Student: The target is the fimbrial protein from Pseudomonas chlororaphis.
Target: MLGFSFPYLGGDKYYGLDHTFELIKLGDVAGGSFRFPDFSVMTSPDSMMGGFYDQKLNTFTFPTVNVAVSSCHVMGNNVLVKMGRVEAGSFRGQGSVSQDKDFSIDLQCNSGARINLTLDNSRQVNGYPGTIKLTSSGQSATGIGIQVLNASTGNRTPMPLGQPQMIGWAGNGSNSIKLAARYIQVANQVSGGKADGTLTFVLSYQ
Starting nanobody, the first template: DVQLQESGGGLVQAGGSLRLSCAASGSIDSIIMIGWWRQAPGKEREFVARILGGRNIKLADSVKGRFTISIDSAENTLALQMNRLKPEDTAVYYCFAVLNRQYWGQGTQVTVSS

Folding the sequences together gives this model.
């Protein structure tokens, strides 16, 4: 409900106000059609007295608004990658890697879109592209990190962290971002232990 | 392009507080990731805190319970409230944002004296 009050100062007056209505995006939007309710400009001599007269001066009607959103959403709540058991003694020095474990981020898209993937860099291992630190505990393995690779082509390259990476054009319907994960030795010595990690990501559209 | 301008650094005694601010030239709500990194003399730049996707907050373990990160959408600023400061918090603090690429502020010096 939108109301205006204009004080009457004597003599003949004209209510000639310019009205501007603006749609402001406050968050993520869903596609669809909607129509704003009509607004009326009314006269009111005194709203506090209860015995006032209301006369409609004008009614503003709004057109139907259609919102189209190109978006994808991740199928499922999270992506779990089972890395399996890897022996600490199998690492042969800094930069040594374990076997790749393929995984994907599966998407459902409402229309074709250019998709960027941004991986969180808060736990990055400096000097080792695409590599994150393990979850810290007293039982954690040391001297290794988890490296994420782009597996969409024959060349498997580390995914830059903290940088939007264009993954490609996604068509309407089901799509898949193909990745791989592996352990990488990042220190001179490796000790065994829990080797879990968590990586947060954001999809963005162009 | 996004321009980032830090403020609020300075000298403070151990146990004191400072509030850093980072003004952005574009809408802060559209930024994929925004936060703070710091670099002490002779050390690598290290993560402090960030907001991812506008709402997912993470702080470095060394600052949890002492630092708070927030966005003021009305002022289009990122803030870092730093409480119970320690001498090891002495560093240049950089505002960091990701939109189409990484953007960095010029840095602001925080010095914590014992």
């Amino acid at each position: 409900m939108l109301g205006f009050s204009f004080p009457y100062l004597g003599g003949d007056k004209y209510y000639g106000l310019d009205h501007t209505f603006e749609l402001i995006k406050l968050g993520d939007v869903a596609g669809g059609s909607f129509r704003f309710p009509d607004f009326s400009v009314m006269t009111s001599p005194d709203s506090m007295m209860g015995g006032f007269y209301d006369q409609k001066l004008n009614t503003f009607t709004f057109p139907t608004v259609n919102v189209a959103v190109s978006s994808c959403h991740v199928m499922g709540n999270n992506v779990l990658v089972k890395m399996g058991r890897v022996e600490a003694g199998s690492f042969r020095g800094q930069g040594s890697v374990s076997q790749d474990k393929d995984f994907s981020i599966d998407l459902q898209c409402n229309s074709g879109a250019r998709i960027n993937l941004t991986l969180d860099n808060s736990r990055q291992v400096n000097g080792y592209p695409g590599t994150i630190k393990l979850t810290s505990s007293g039982q954690s393995a040391t001297g290794i990190g988890i490296q994420v690779l782009n597996a969409s082509t024959g060349n498997r390259t580390p995914m830059p962290l903290g940088q939007p990476q264009m993954i490609g054009w996604a068509g309407n319907g089901s799509n898949s971002i193909k990745l791989a994960a592996r352990y990488i030795q990042v220190a001179n010595q490796v000790s065994g232990g829990k080797a879990d990690g968590t990586l947060t990501f954001v999809l963005s559209y162009q | 392009d996004v321009q980032l301008q830090e403020s609020g650094g300075g000298l403070v005694q151990a146990g004191g507080s400072l509030r850093l601010s980072c003004a952005a030239s574009g809408s802060i709500d559209s930024i994929i990731m925004i936060g703070w990194w710091r670099q002490a003399p002779g050390k690598e730049r290290e993560f402090v805190a960030r907001i991812l996707g506008g709402r997912n907050i993470k702080l470095a373990d060394s600052v949890k319970g002492r630092f708070t990160i927030s966005i003021d959408s009305a002022e289009n600023t990122l803030a870092l409230q730093m409480n119970r400061l320690k001498p090891e918090d002495t560093a240049v603090y950089y505002c960091f944002a990701v939109l189409n690429r990484q953007y960095w502020g010029q840095g602001t010096q925080v010095t914590v004296s014992s």
Everything said here about structures and effects is computed, from predicted complexes judged at their binding interface, and not measured.

Student: Numbering straight along each chain, the first mutant puts methionine in place of Ser30 in CDR1 and alanine in place of Lys58 in CDR2. Ser30 has no steady contact with the target. Lys58 hydrogen-bonds to the target's Ser122 and packs against Ser122 and Arg123, though its positive charge sits close to that arginine's. Rate the pair: helps, hurts, or neutral?

Tutor: Predicted to help, so both substitutions enter the template. Met30 now packs against the target's Lys25, while Ala58 only grazes Ser122. Relief from the like charges near Arg123 may outweigh the lost hydrogen bond, but the two changes came together and their shares can't be separated.

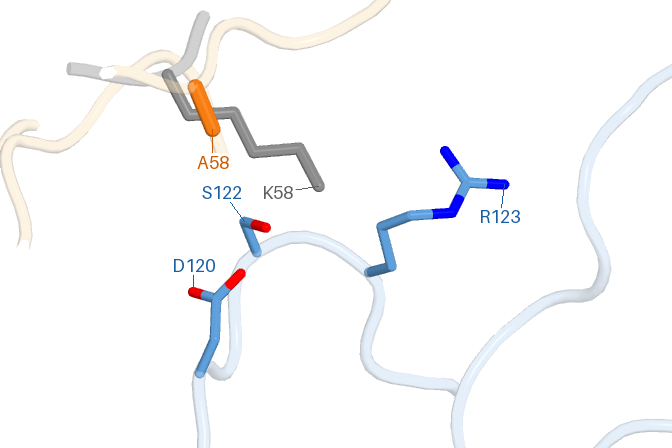
Alanine in place of Lys58, with the old side chain in gray, the new one in orange and the target's Asp120, Ser122 and Arg123 in blue. Dashes in these pictures mark polar contacts in a single prediction; only those that persist from model to model count as bonds in the text.

Student: Next, glutamate in place of Asn56 in CDR2, with threonine in place of Gln102 in CDR3. Asn56 lightly touches the target's Thr200. Gln102 uses its side chain to hydrogen-bond to the backbone of Gly162 and packs against Gly162 and Gln163. Does this pair disrupt the binder's association with the target?

Tutor: Yes, association is predicted to be severely disrupted, and the template stays as it was. The model no longer places this mutant reliably, so no new contacts can be read. Threonine is shorter than glutamine and may not keep the bond to Gly162, but the glutamate could equally be at fault.

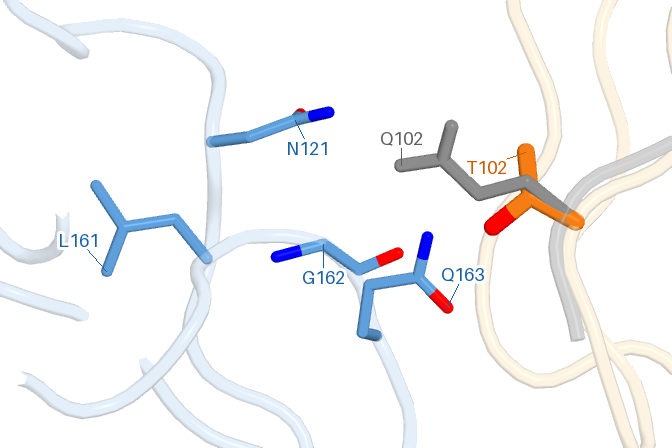
Threonine in place of Gln102, laid onto the earlier design's pose, with the target's Asn121, Leu161, Gly162 and Gln163.

Student: Now tyrosine in place of Asn100 in CDR3, where the asparagine just brushes the target's Pro164. Is this variant a stronger binder?

Tutor: No, it's predicted to be a weaker one, and the substitution is dropped. Tyr100 brushes Pro164 just as lightly as the asparagine did, so the contacts don't explain the loss.

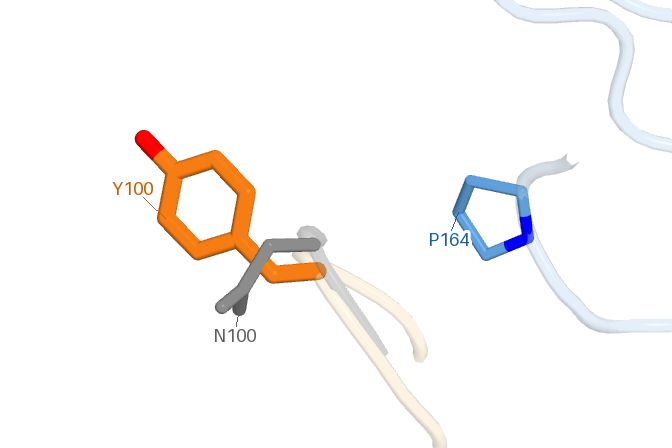
Tyrosine in place of Asn100, near the target's Pro164.

Student: Consider methionine in place of Leu52 in CDR2. The leucine packs against the target's Thr200 and Val202. Helps, hurts, or neutral?

Tutor: It's predicted to help, and Met52 joins the template. It packs against Thr118, Asp120, Thr200, Phe201 and Val202, a wider patch than leucine covered. Methionine is also nonpolar but longer and more flexible, which may let it reach further.

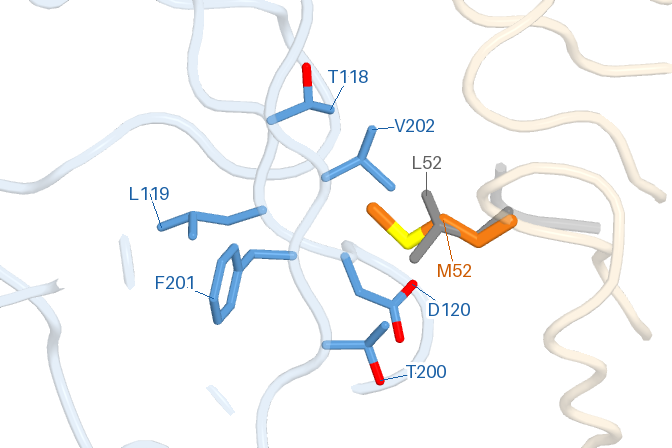
Methionine in place of Leu52, with the target's Thr118, Leu119, Asp120, Thr200, Phe201 and Val202.

Student: What about isoleucine in place of Met33 in CDR1? That methionine lies close to the target's Thr118, Leu119, Asp120, Asn121 and Gly162 without packing firmly on any of them. Does the swap disrupt association?

Tutor: No, association is predicted to be promoted, and Ile33 is carried forward. It makes the same light touches to the same five residues, so the contacts don't show where the gain comes from.

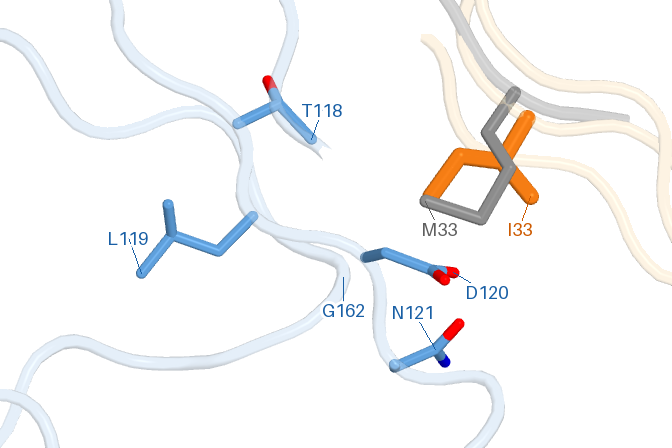
Isoleucine in place of Met33, with the target's Thr118, Leu119, Asp120, Asn121 and Gly162.

Student: Turn to CDR3, with tryptophan in place of Val98. The valine packs against the target's Gly162 and Pro164. Is the tryptophan variant a stronger binder?

Tutor: No, it's predicted to be a much weaker binder, so Val98 stays. The model can't settle on a pose for this mutant, which leaves no contacts to interpret. Tryptophan is far bulkier than valine, and the space beside Gly162 and Pro164 may not admit it.

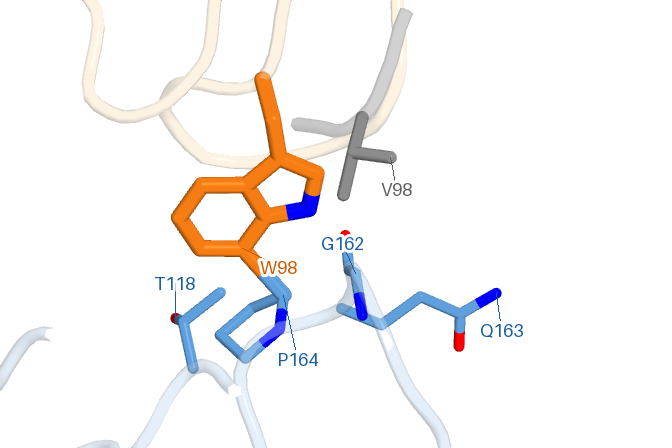
Tryptophan in place of Val98, with the target's Thr118, Gly162, Gln163 and Pro164.

Student: Then a smaller step at the same spot: leucine in place of Val98, which still has its packing on Gly162 and Pro164 to keep. Helps, hurts, or neutral?

Tutor: Predicted to hurt, and badly; the template is unchanged. Leu98 keeps both contacts and adds Gln163, but elsewhere the binder's Trp37 loses its packing on Gln124 and Phe96 loses its packing on Asn121. Even a modest increase in size may unsettle the neighbouring contacts.

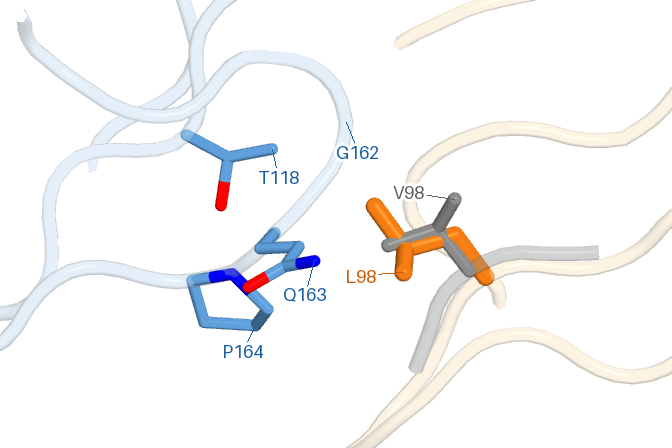
Leucine in place of Val98, with the target's Thr118, Gly162, Gln163 and Pro164.

Student: And a polar choice there, asparagine in place of Val98, giving up the valine's nonpolar surface against Gly162 and Pro164? Does that disrupt association?

Tutor: Yes, the prediction is a large disruption, and valine is kept. Asn98 gains a side-chain hydrogen bond to the backbone of Gly162 and still packs against Pro164, while the binder's Ile33 newly packs against Thr118. So added contacts don't guarantee a gain; a polar side chain may simply suit this spot poorly.

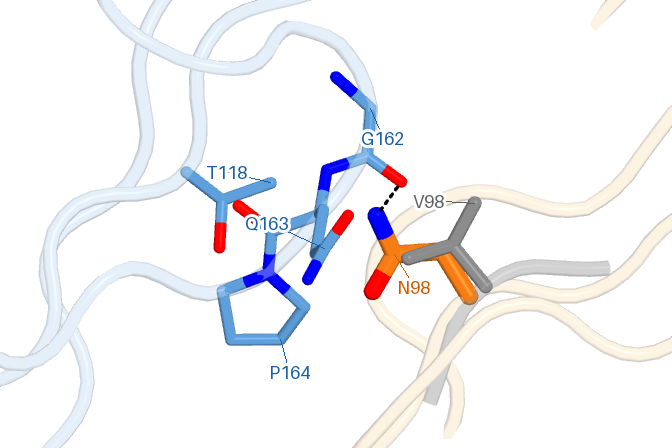
Asparagine in place of Val98, with the target's Thr118, Gly162, Gln163 and Pro164.

Student: Back in CDR2, methionine in place of Gly53. The glycine, with no side chain, only skims the target's Val202. Is this mutant a stronger binder?

Tutor: No, a weaker one by prediction, and Gly53 remains. Met53 does pack against Val202, but Trp37 loses its packing on Asn121 and Met52 loses Thr118. The added bulk may cost more at its neighbours than it earns itself.

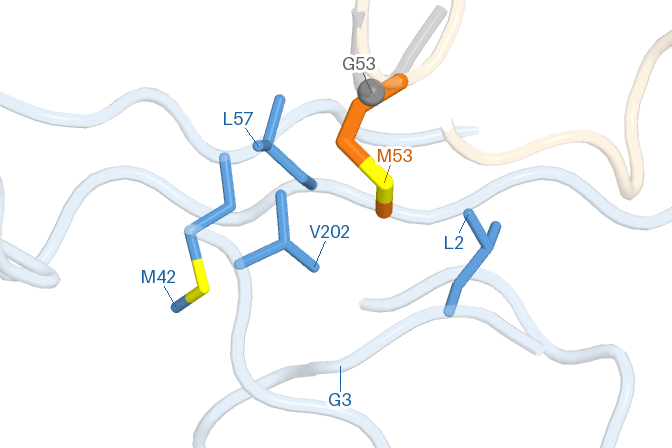
Methionine in place of Gly53, with the old binder laid onto the new pose and the target's Leu2, Gly3, Met42, Leu57 and Val202.

Student: Suppose the newcomer is aromatic: phenylalanine in place of Gly53, again starting from that light touch on Val202. Helps, hurts, or neutral?

Tutor: Predicted to hurt, by a large margin, so the glycine is retained. Phe53 packs against Val202, yet Met52 again loses Thr118. Bulk at this position looks like the likely problem here too.

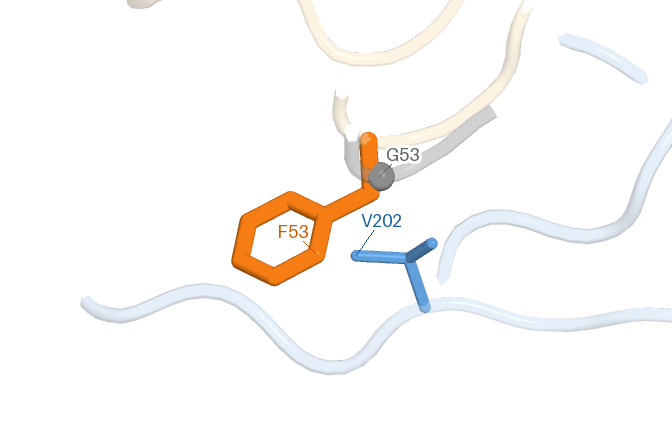
Phenylalanine in place of Gly53, with the target's Val202.

Student: Next is tyrosine in place of Leu99 in CDR3, a leucine that makes only slight contact with the target's Pro164. Does it disrupt association?

Tutor: No, association is predicted to be essentially unaffected, and the template keeps its leucine. Tyr99 makes the same slight contact with Pro164. A residue this marginal to the interface probably has little influence on it.

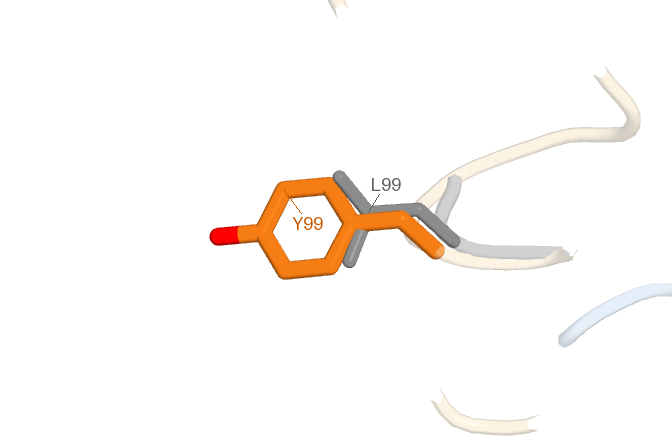
Tyrosine in place of Leu99, where no target residue is close enough to be drawn.

Student: A double substitution in CDR3: tryptophan in place of Phe96, which packs against the target's Asn121, and isoleucine in place of Val98, which packs against Gly162 and Pro164. Is this variant a stronger binder?

Tutor: No, it's predicted to bind far more weakly, and neither change is kept. No dependable pose emerges, so there are no contacts to compare. Both new side chains are larger than the old ones, which may be the trouble, but this mutant can't say which matters more.

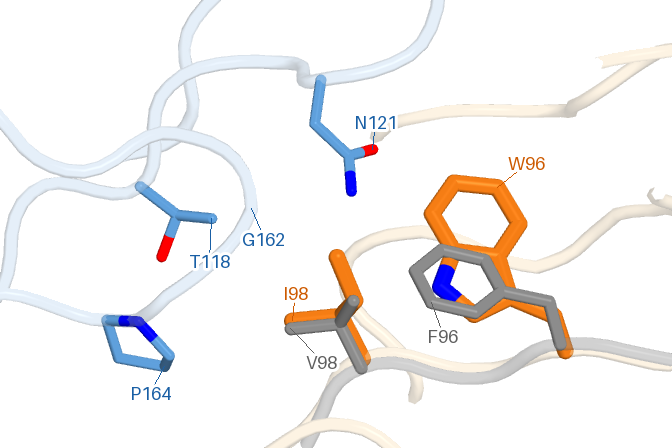
Isoleucine in place of Val98 and tryptophan in place of Phe96, with the target's Thr118, Asn121, Gly162 and Pro164.

Student: Another pair: serine in place of Ile32 in CDR1, and histidine in place of Arg101 in CDR3. Ile32 packs against the target's Thr118 and Val202; Arg101 just reaches Pro164. Helps, hurts, or neutral?

Tutor: Predicted to hurt, so the template stands. Ser32 only lightly touches Val202 and Ser204, and His101 still just reaches Pro164. Ile33 picks up packing on Thr118 as Met52 loses it. Swapping a nonpolar side chain for a small polar one may weaken the packing, though the histidine's share is unknown.

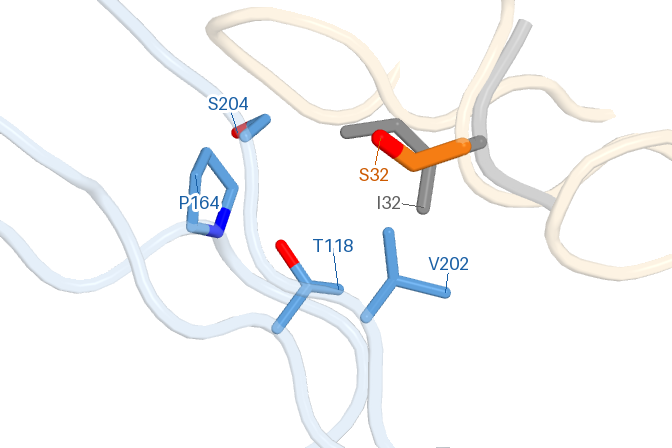
Serine in place of Ile32, with the target's Thr118, Pro164, Val202 and Ser204.

Student: Can tryptophan in place of Phe96 be judged alone, then, with Val98 left intact? Phe96 has its packing on Asn121 to lose. Does the single change disrupt association?

Tutor: Yes, with a large predicted disruption, and Phe96 stays. Again the pose is too uncertain to read contacts from. Tryptophan by itself is enough for a heavy loss, perhaps because of its extra size; what isoleucine at 98 does alone remains open.

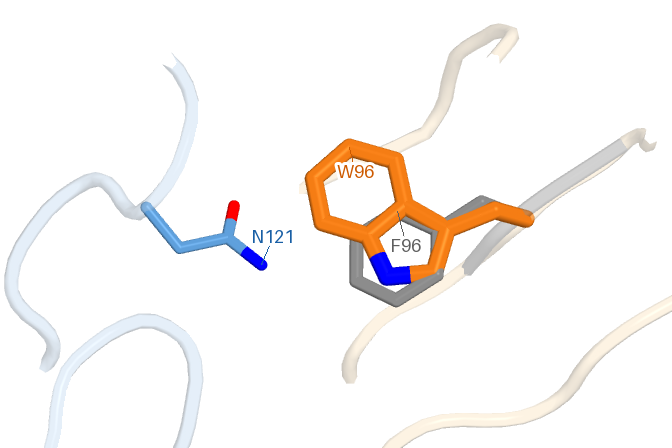
Tryptophan in place of Phe96, laid onto the earlier design's pose, with the target's Asn121.

Student: Now leucine in place of Met52, reversing the earlier substitution but with Ile33 present. Met52 packs against Thr118, Asp120, Thr200, Phe201 and Val202. Is the leucine variant a stronger binder?

Tutor: No, it's predicted to bind about as well, and the template keeps methionine. Leu52 holds Asp120, Thr200 and Val202 but gives up Thr118 and Phe201. Both side chains are nonpolar and similar in size, so either may serve, and methionine's earlier advantage looks less certain.

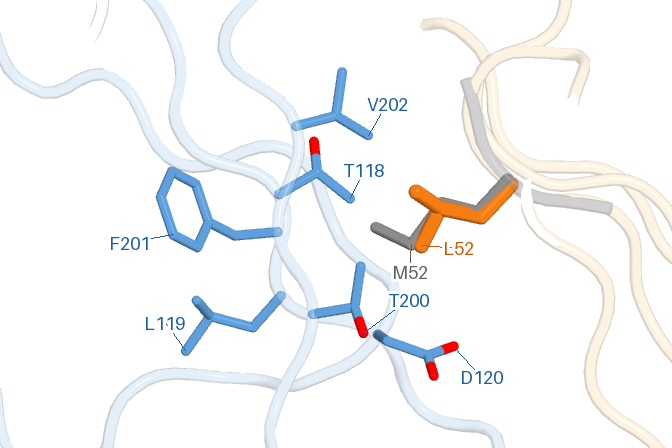
Leucine in place of Met52, with the target's Thr118, Leu119, Asp120, Thr200, Phe201 and Val202.

Student: And threonine in place of Met52, with those same five contacts at stake? Helps, hurts, or neutral?

Tutor: Predicted to hurt, with a large loss, so Met52 remains. Thr52 packs against Val202 alone. It is shorter and more polar, and probably can't cover the patch that methionine or leucine does.

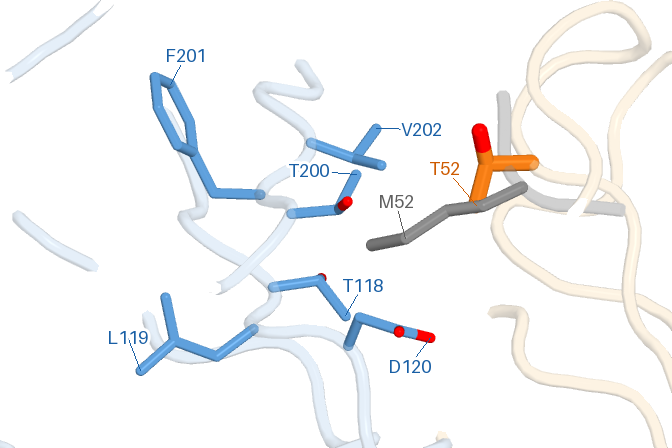
Threonine in place of Met52, with the target's Thr118, Leu119, Asp120, Thr200, Phe201 and Val202.

Student: So which design ends up best overall?

Tutor: The template carrying Met30, Ile33, Met52 and Ala58. It is predicted to be far better than the starting nanobody, with moderate confidence in its interface.
Final design: DVQLQESGGGLVQAGGSLRLSCAASGSIDMIIIIGWWRQAPGKEREFVARIMGGRNIALADSVKGRFTISIDSAENTLALQMNRLKPEDTAVYYCFAVLNRQYWGQGTQVTVSS

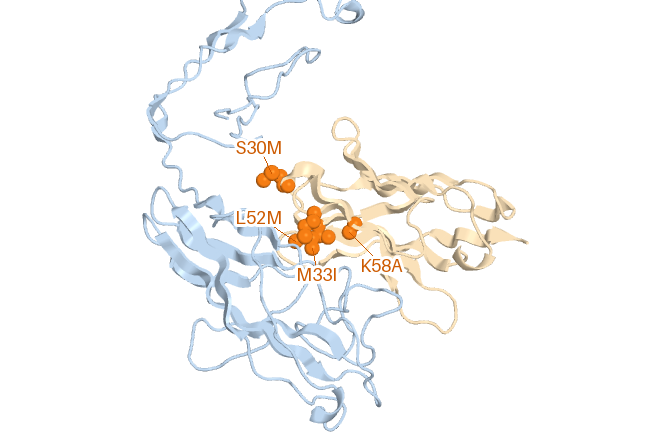
The whole final complex, target in pale blue and binder in pale orange, with the side chains that differ from the start as orange spheres.

Student: What does this target want from a binder?

Tutor: The predictions favor a long nonpolar side chain at 52, methionine or leucine, spread over Thr200 and Val202; threonine falls well short. Beside it, position 53 should stay glycine, since both larger side chains tried there lose out. In CDR3, they favor valine at 98 against Gly162 and Pro164, avoiding tryptophan, leucine and asparagine, and phenylalanine at 96 against Asn121, not tryptophan. Isoleucine at 33 is favored over methionine, for reasons the contacts don't reveal.

Other advice is more tentative. Keeping Ile32 nonpolar and Gln102 able to bond to Gly162 seems wise, but both were changed only alongside another residue. The same doubt covers the gain from Met30 with Ala58, though avoiding a positive charge near Arg123 is sensible chemistry. Asn100 is better left alone, while 99 tolerates leucine or tyrosine. Finally, Arg50 forms a salt bridge with the target's Asp120, and Glu44 a hydrogen bond with Asn126; neither was varied, so keeping them is a reasonable default, not a tested lesson.